A minibinder against a UspA domain protein

The target is a UspA domain-containing protein from Campylobacterales, and the sequence used may be a single domain of it.

Target sequence: MNIGITGHRDIIVTKELKQDIEKLFIKLLFLKQEVVLLSPLADGADRFVANIYLDVFKDKAKLIVPMPFHKERYLEDFDIKFQKEFLEYIKIADEVFEVENIQECNYKSVGVYVADKSDILLALWDGTFNGKSGGTGDIVNYARSIGKEVVHILCKRTI

The binder is a helical protein of 64 residues.

Starting sequence: QLPPLSIKDFLYVMRLLRKVYGPPEFKAEAKEMYKEYKEMYEENGGSYEDEDPEDREEVEEYFQ

Predicted starting complex, target first:
Amino acid sequence: MNIGITGHRDIIVTKELKQDIEKLFIKLLFLKQEVVLLSPLADGADRFVANIYLDVFKDKAKLIVPMPFHKERYLEDFDIKFQKEFLEYIKIADEVFEVENIQECNYKSVGVYVADKSDILLALWDGTFNGKSGGTGDIVNYARSIGKEVVHILCKRTI
Amino acid sequence: QLPPLSIKDFLYVMRLLRKVYGPPEFKAEAKEMYKEYKEMYEENGGSYEDEDPEDREEVEEYFQ
């Protein structure tokens, strides 16, 4: 079973948000022989979910990192602290690769790739549409349009 | 059709469940998962009774 992640970079982390994701992963660990996480490891939701996934699944975890750019360019998206965190995750990831840019932009190409490869798309999303191509709402709309199951976990943003 | 978790992996699931759920919700959820876990043995032609008795007793203590 493949789990994809989409979500905001500026999420507010709460105990309830963590517990919602933990409950989902505990159920999947019980029900499924293999659970793969596809996460681009952007700041916020992507890494928050990846942290919980790795903690729950331990040695049964399989992490796949589709990137919008090659590694050196993608690192420019992150502050120095988060660059180091990203590099640690890709050392332990099972697959790391750049996605072909066949959509309106590289970020949308990754979001579409994640949705296409997922059995379930986990969306950490405040539920609003801002019209941004490749944003969380855009990827959720895409996933639903192709019949993917979307698990919407309501979250707030720090703005 | 999926094989059941090893009993040690199922014990790990129970510990996670207890950590995340409060006591009334934990007991209800754990009881349901235990029923499903035994059914997985029946569906795969295995026998839960062949598992280590100490591990089986530890699992069952979650429901007491």
């Amino acid at each position: 079973m493949n789990i994809g992640i989409t979500g905001h970079r500026d999420i507010i982390v709460t105990k309830e948000l963590k517990q919602d994701i933990e409950k989902l992963f505990i159920k999947l660990l019980f029900l499924k022989q293999e659970v793969v996480l596809l996460s681009p490891l952007a700041d916020g939701a992507d890494r928050f979910v990846a942290n919980i996934y790795l903690d729950v699944f331990k040695d049964k975890a399989k992490l796949i990192v589709p990137m919008p750019f090659h590694k050196e360019r993608y690192l420019e998206d992150f502050d120095i602290k988060f660059q180091k965190e990203f590099l640690e995750y890709i050392k332990i990831a099972d697959e790391v690769f750049e996605v072909e840019n066949i959509q309106e932009c590289n970020y949308k190409s990754v979001g579409v790739y994640v949705a296409d490869k997922s059995d379930i798309l986990l969306a950490l999303w405040d539920g609003t549409f801002n019209g941004k191509s490749g944003g969380t709402g855009d990827i959720v709309n895409y996933a639903r349009s192709i019949g993917k199951e979307v698990v919407h976990i309501l979250c707030k943003r720090t703005i | 059709q999926l094989p059941p978790l090893s009993i040690k992996d199922f014990l790990y699931v129970m510990r996670l469940l207890r950590k995340v759920y409060g006591p009334p919700e934990f007991k209800a959820e754990a009881k349901e998962m235990y029923k499903e876990y035994k059914e997985m043995y029946e569906e795969n032609g295995g026998s839960y009774e062949d598992e280590d008795p100490e591990d089986r007793e530890e699992v069952e203590e979650y429901f007491q």

The target's site combines helical residues, including K23, I26, L29, F30, D55 and V56, with loop residues such as K32 and K60. The binder's first helix lies across it, while the second helix meets F30. All structures are computed, as is every judgment that a mutation strengthens or weakens binding. Mutations are always in the binder, and the starting design is the first running best.

L5E/Y37W alters a loop leucine and a second-helix tyrosine, both resting on the target's F30. This mutant is predicted to bind far worse than the running best. W37 still meets F30, but E5 finds no stable partner. The binder's D9 also loses its salt bridge to the target's K60, and its Y12 loses a backbone hydrogen bond to the target's D55. Glutamate is plausibly a poor substitute for leucine beside an aromatic ring.

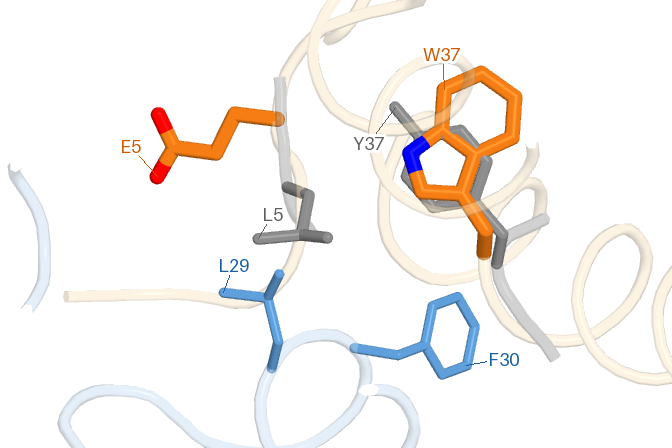
L5E/Y37W near the target's L29 and F30, with old side chains gray, new ones orange and target residues blue. The close-ups each come from a single predicted structure, whose polar contacts are dashed; only those that persist from model to model count as bonds in the text.

L16M/L17N/Y37F replaces two first-helix leucines, one packed against the target's I26 and one grazing it, and removes the hydroxyl from Y37. In the model, it strongly disfavors complex formation. No reliable placement emerges, so the cause is uncertain, though polar asparagine may disturb the nonpolar face of the helix.

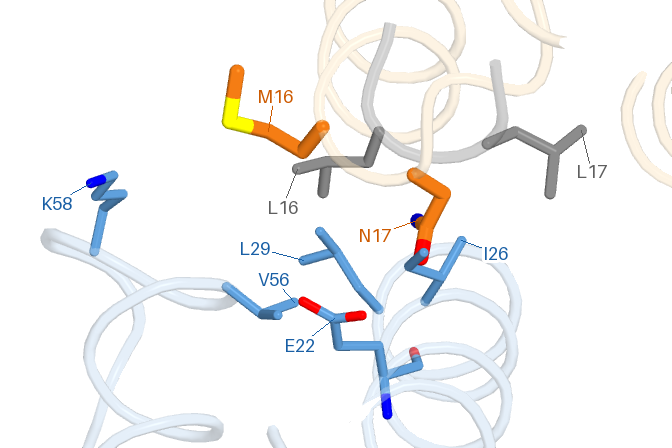
L16M/L17N, overlaid on the earlier pose, with the target's I26, L29 and V56.

V20A/Y21N changes a valine nestled among the target's Q19, E22, K23 and I26, and a tyrosine lying against the target's K23. The predicted effect is a large drop in affinity, with no dependable binding geometry. Both side chains shrink, which may leave too little surface to cover this end of the target helix.

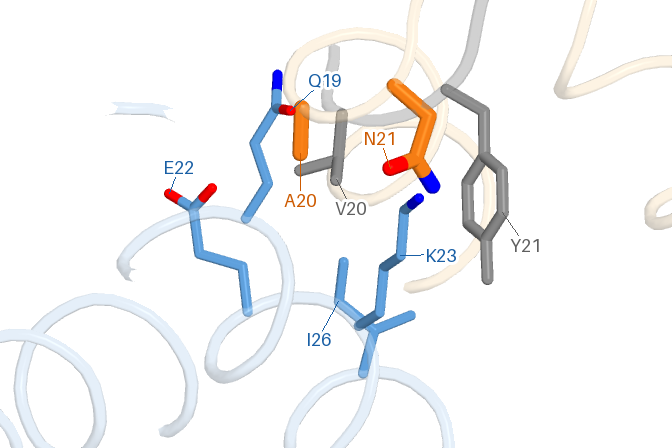
V20A/Y21N, overlaid on the earlier pose, with the target's Q19, E22, K23 and I26.

In L2N/F10I, the original leucine touches the target's K32 and the phenylalanine meets its F30. The binder is expected to grip much more loosely. N2 only brushes the target loop, while I10 keeps the F30 contact and the binder's L17 settles against the target's I26. Either the looser loop contact or the missing aromatic ring could be responsible.

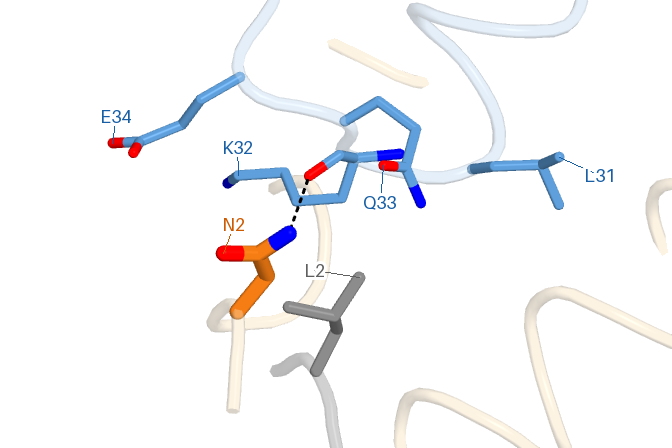
L2N beside the target's K32, Q33 and E34.

L16Y/M33W/E36L replaces the leucine on the target's I26 and two second-helix residues on its F30. Modelled binding trails far behind the running best, and the binder has no well-defined position. Two bulky rings may overcrowd the interface, although the mutations cannot be judged separately.

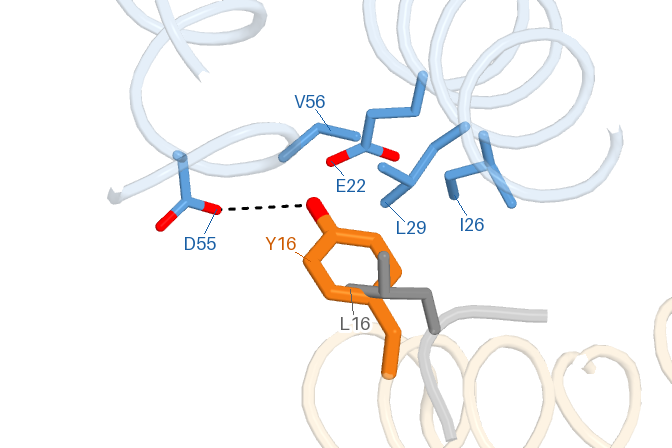
L16Y with the target's I26, L29 and V56.

Y12R/L16K/E36T again alters residues on the target's I26 and F30, along with Y12, which packs on the target's L29 and hydrogen-bonds to the backbone of its D55 and V56. Computationally, it compares very unfavorably, yielding no trustworthy complex. Two positive charges probably suit this nonpolar, lysine-bordered surface poorly.

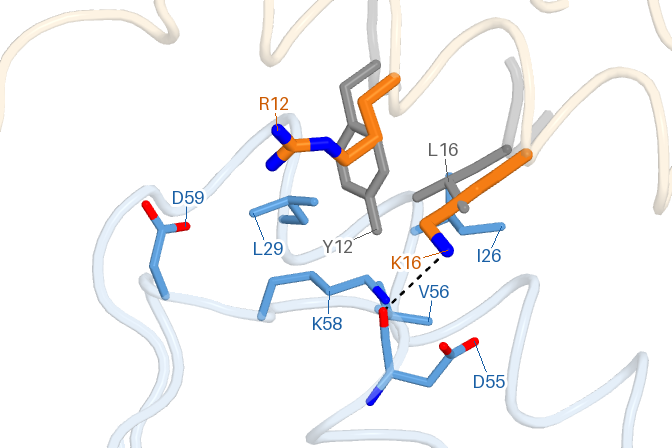
Y12R/L16K with the target's I26, L29, D55 and V56.

L2M/Y12A/E36K changes the same tyrosine, the leucine on the target's K32 and the glutamate on its F30. Predicted binding is far worse, and the placement is unresolved. Alanine can supply neither the packing nor the side-chain hydrogen bonding of Y12, making that mutation a likely contributor.

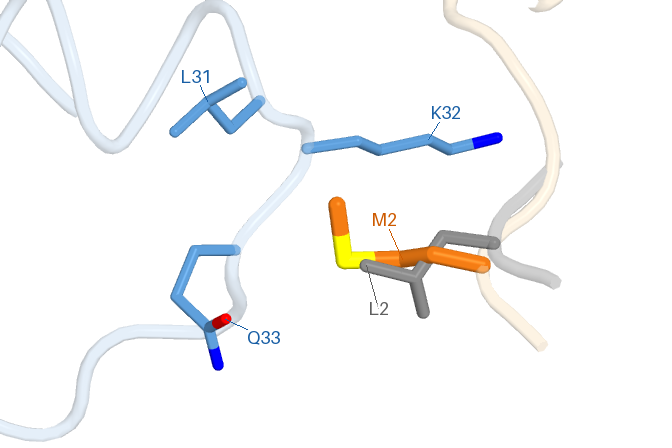
L2M beside the target's L31, K32 and Q33.

L5V/D9Q/E36W alters two residues on the target's F30 and the first-helix aspartate paired with its K60. The model suggests that complex formation is heavily disfavored. W36 retains the F30 contact, but V5 scarcely reaches the ring, and Q9 only skims the target's L29 and K60. A shorter side chain and a lost charge pair could both weaken the fit.

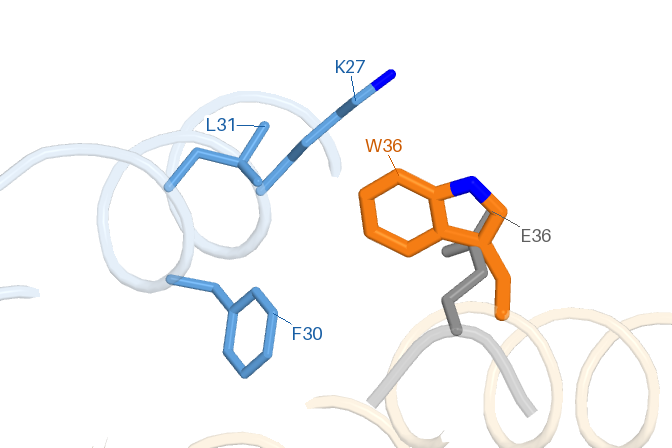
E36W near the target's K27, F30 and L31, with the old binder overlaid on the new pose.

V13Y/Y37E replaces the first-helix valine on the target's L29 and the tyrosine on its F30. It is predicted to reduce affinity sharply. The binder shifts: Y13 reaches the target's L29, F30 and V56, hydrogen-bonding to the V56 backbone, and E37 pairs with the target's K32. Meanwhile, the binder's D9 loses its salt bridge and its Y12 loses the L29 packing and V56 hydrogen bond. The new interactions apparently fail to repay those they displace.

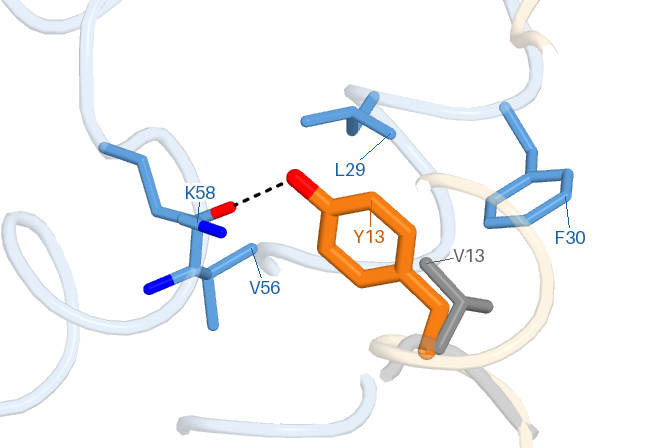
V13Y with the target's L29, F30 and V56, with the old binder overlaid on the new pose.

V20K/Y37F changes the valine seated between the target's Q19, E22, K23 and I26, and the tyrosine on its F30. The computed grip is much looser, with no convincing pose. A long, charged lysine may fit badly in the valine's niche, but Y37F could also contribute.

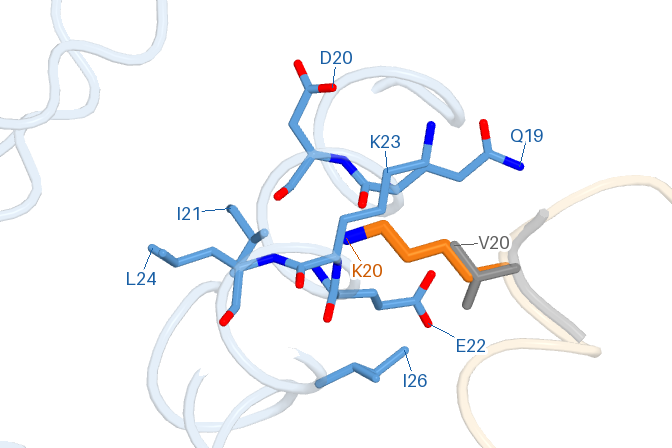
V20K, overlaid on the earlier pose, with the target's Q19, E22, K23 and I26.

L2T/P53K replaces the leucine on the target's K32 and a third-helix proline that has no lasting target contact. Its predicted binding surpasses that of the running best. T2 still packs against K32, and K53 stays off the interface, so these contacts do not explain the gain. An effect on the binder's own fold is possible. This mutant becomes the running best, and both mutations carry forward.

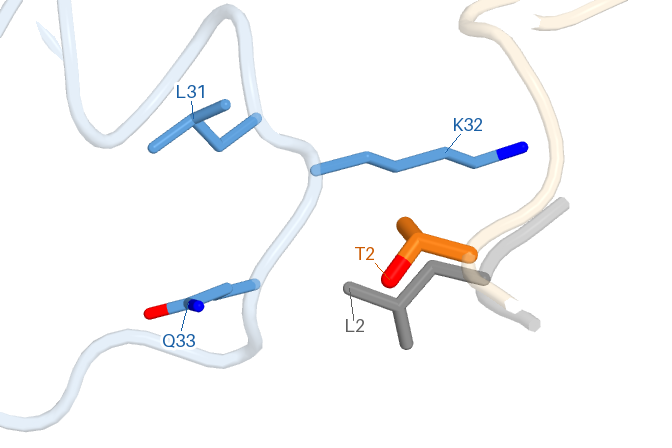
L2T beside the target's L31, K32 and Q33.

V20N/M33L alters the valine in its niche and the methionine, which now touches the target's K27 as well as F30. It compares very poorly in the calculation and finds no reliable orientation. As with alanine and lysine, asparagine may fail to reproduce valine's compact nonpolar packing, and leucine may lack methionine's reach.

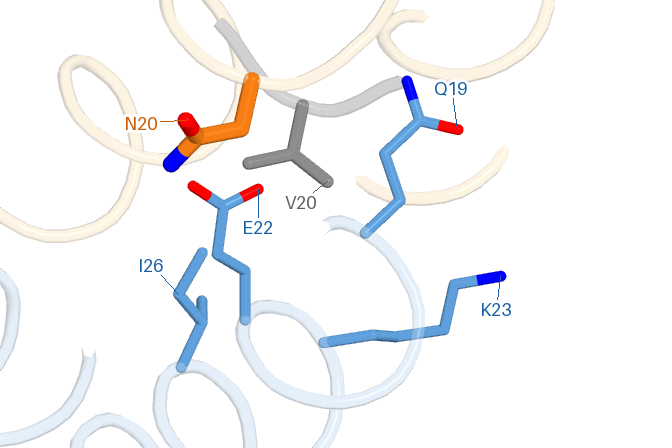
V20N with the target's Q19, E22, K23 and I26.

Q1M/L5E/D9K changes the free terminal glutamine, the leucine now touching the target's F30 and K32, and the aspartate paired with its K60. The mutant is expected to bind far worse, and its position is uncertain. It plausibly suffers both from lost nonpolar packing and from a positive charge facing K60.

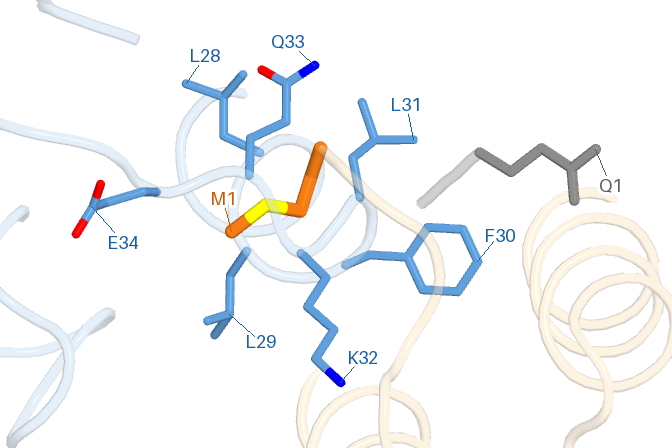
Q1M, overlaid on the earlier pose, near the target's L31, K32 and Q33.

D9K/E43A pairs the same charge reversal with replacement of a second-helix glutamate that makes no persistent target contact. Complex formation seems strongly disfavored in the model. K9 packs on the target's F30 and hydrogen-bonds to the backbone of its L29, F30 and K32. The binder's E29 gains a salt bridge to the target's K23, and its M40 meets the target's L31. However, the K60 pairing is gone, Y12 loses its backbone hydrogen bonds, and V20 leaves K23. These losses seem to outweigh the gains.

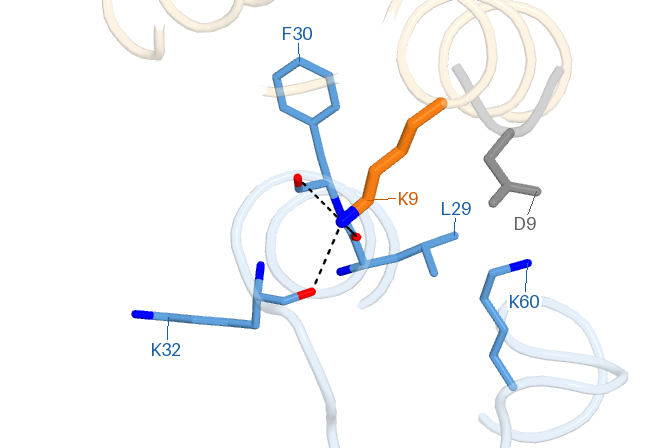
D9K with the target's L29, F30, K32 and K60.

K31R/E36I/F63L changes the glutamate on the target's F30 and two residues without regular target contacts, in the second and third helices. The predicted effect is to enhance affinity. I36 packs on F30 while the binder's M40 comes off it, and R31 and L63 remain outside the interface. Isoleucine may suit the ring better than glutamate does. Yet mutants containing leucine or tryptophan here fared badly alongside other mutations, so neither a general preference nor credit for I36 is established. All three mutations enter the new running best.

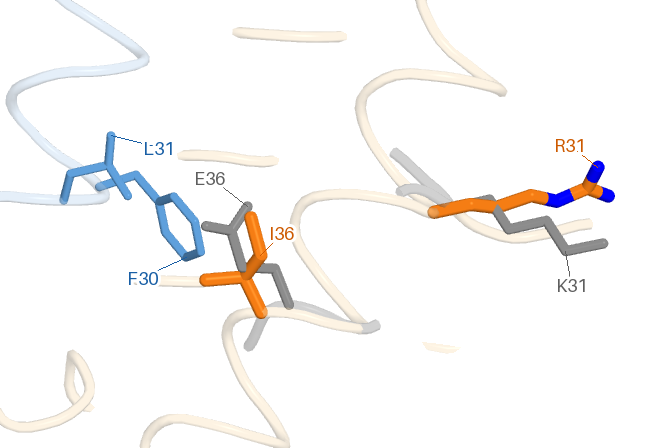
E36I and K31R with the target's F30 and L31.

D9K/P24K/Y37W alters the aspartate paired with the target's K60, a second-helix proline with no stable target contact, and the tyrosine on the target's F30. The expected grip is looser than that of the running best. K9 rests on the target's L29, W37 stays on F30, and K24 finds no partner. The binder's L5, Y12 and L17 lose contacts with the target's F30, D55 and I26, respectively. The missing salt bridge may let the first helix sit less snugly.

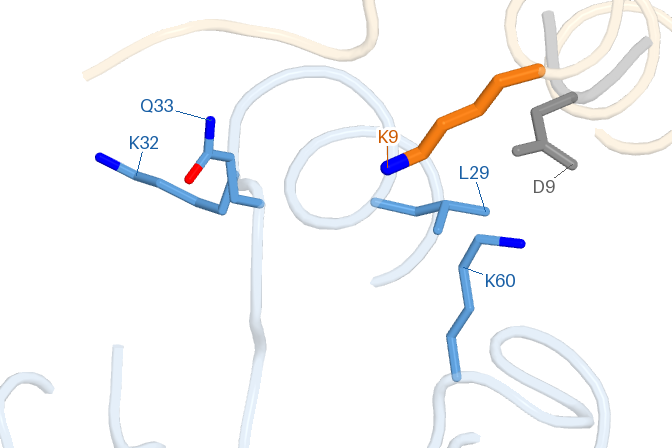
D9K with the target's L29, K32, Q33 and K60.

D9K/M14L/E61S replaces that aspartate along with first- and third-helix residues lacking steady target contacts. Computed binding falls behind the running best. L14 and S61 remain uninvolved, and the binder's T2 gains a contact with the target's Q33. K9 packs on the target's L29 and K60, bringing like charges together, so repulsion in place of attraction is the likely cost.

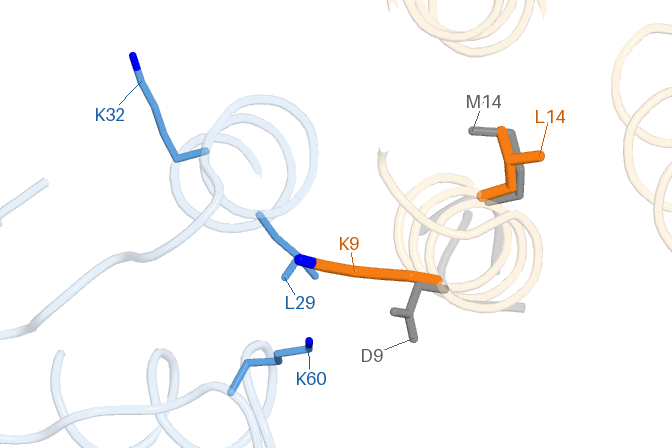
D9K/M14L with the target's L29, K32 and K60.

The best design overall carries L2T/K31R/E36I/P53K/F63L. It is predicted to bind far better than the starting design, with a confidently modelled interface.

Final sequence: QTPPLSIKDFLYVMRLLRKVYGPPEFKAEAREMYKIYKEMYEENGGSYEDEDKEDREEVEEYLQ

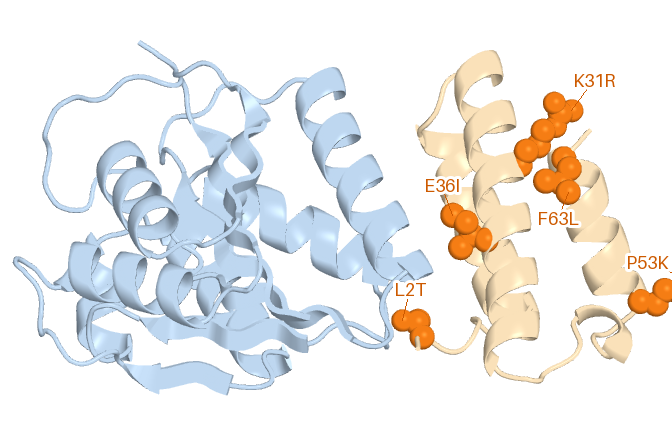
The final complex, with the target pale blue, the binder pale orange and side chains that differ from the start as orange spheres.

The predictions favor a binder that covers the target's I26, L29 and F30 with closely fitted, largely nonpolar side chains and offers acidic partners to nearby lysines. In the binder, L5, F10, M33, I36 and Y37 surround the target's F30, V13 covers its L29, and L16, L17 and V20 cover its I26. Position 12 appears to need tyrosine's combination of packing and hydrogen bonding to the target backbone. Position 9 favors aspartate opposite the target's K60, while the binder's Y21 and E25 meet the target's K23. The predictions argue against losing the negative charge at 9, adding charge at 5, 12 or 16, enlarging 13 or 16, and replacing V20 with a smaller or polar residue. Because every mutant combines several mutations, these preferences remain inferences.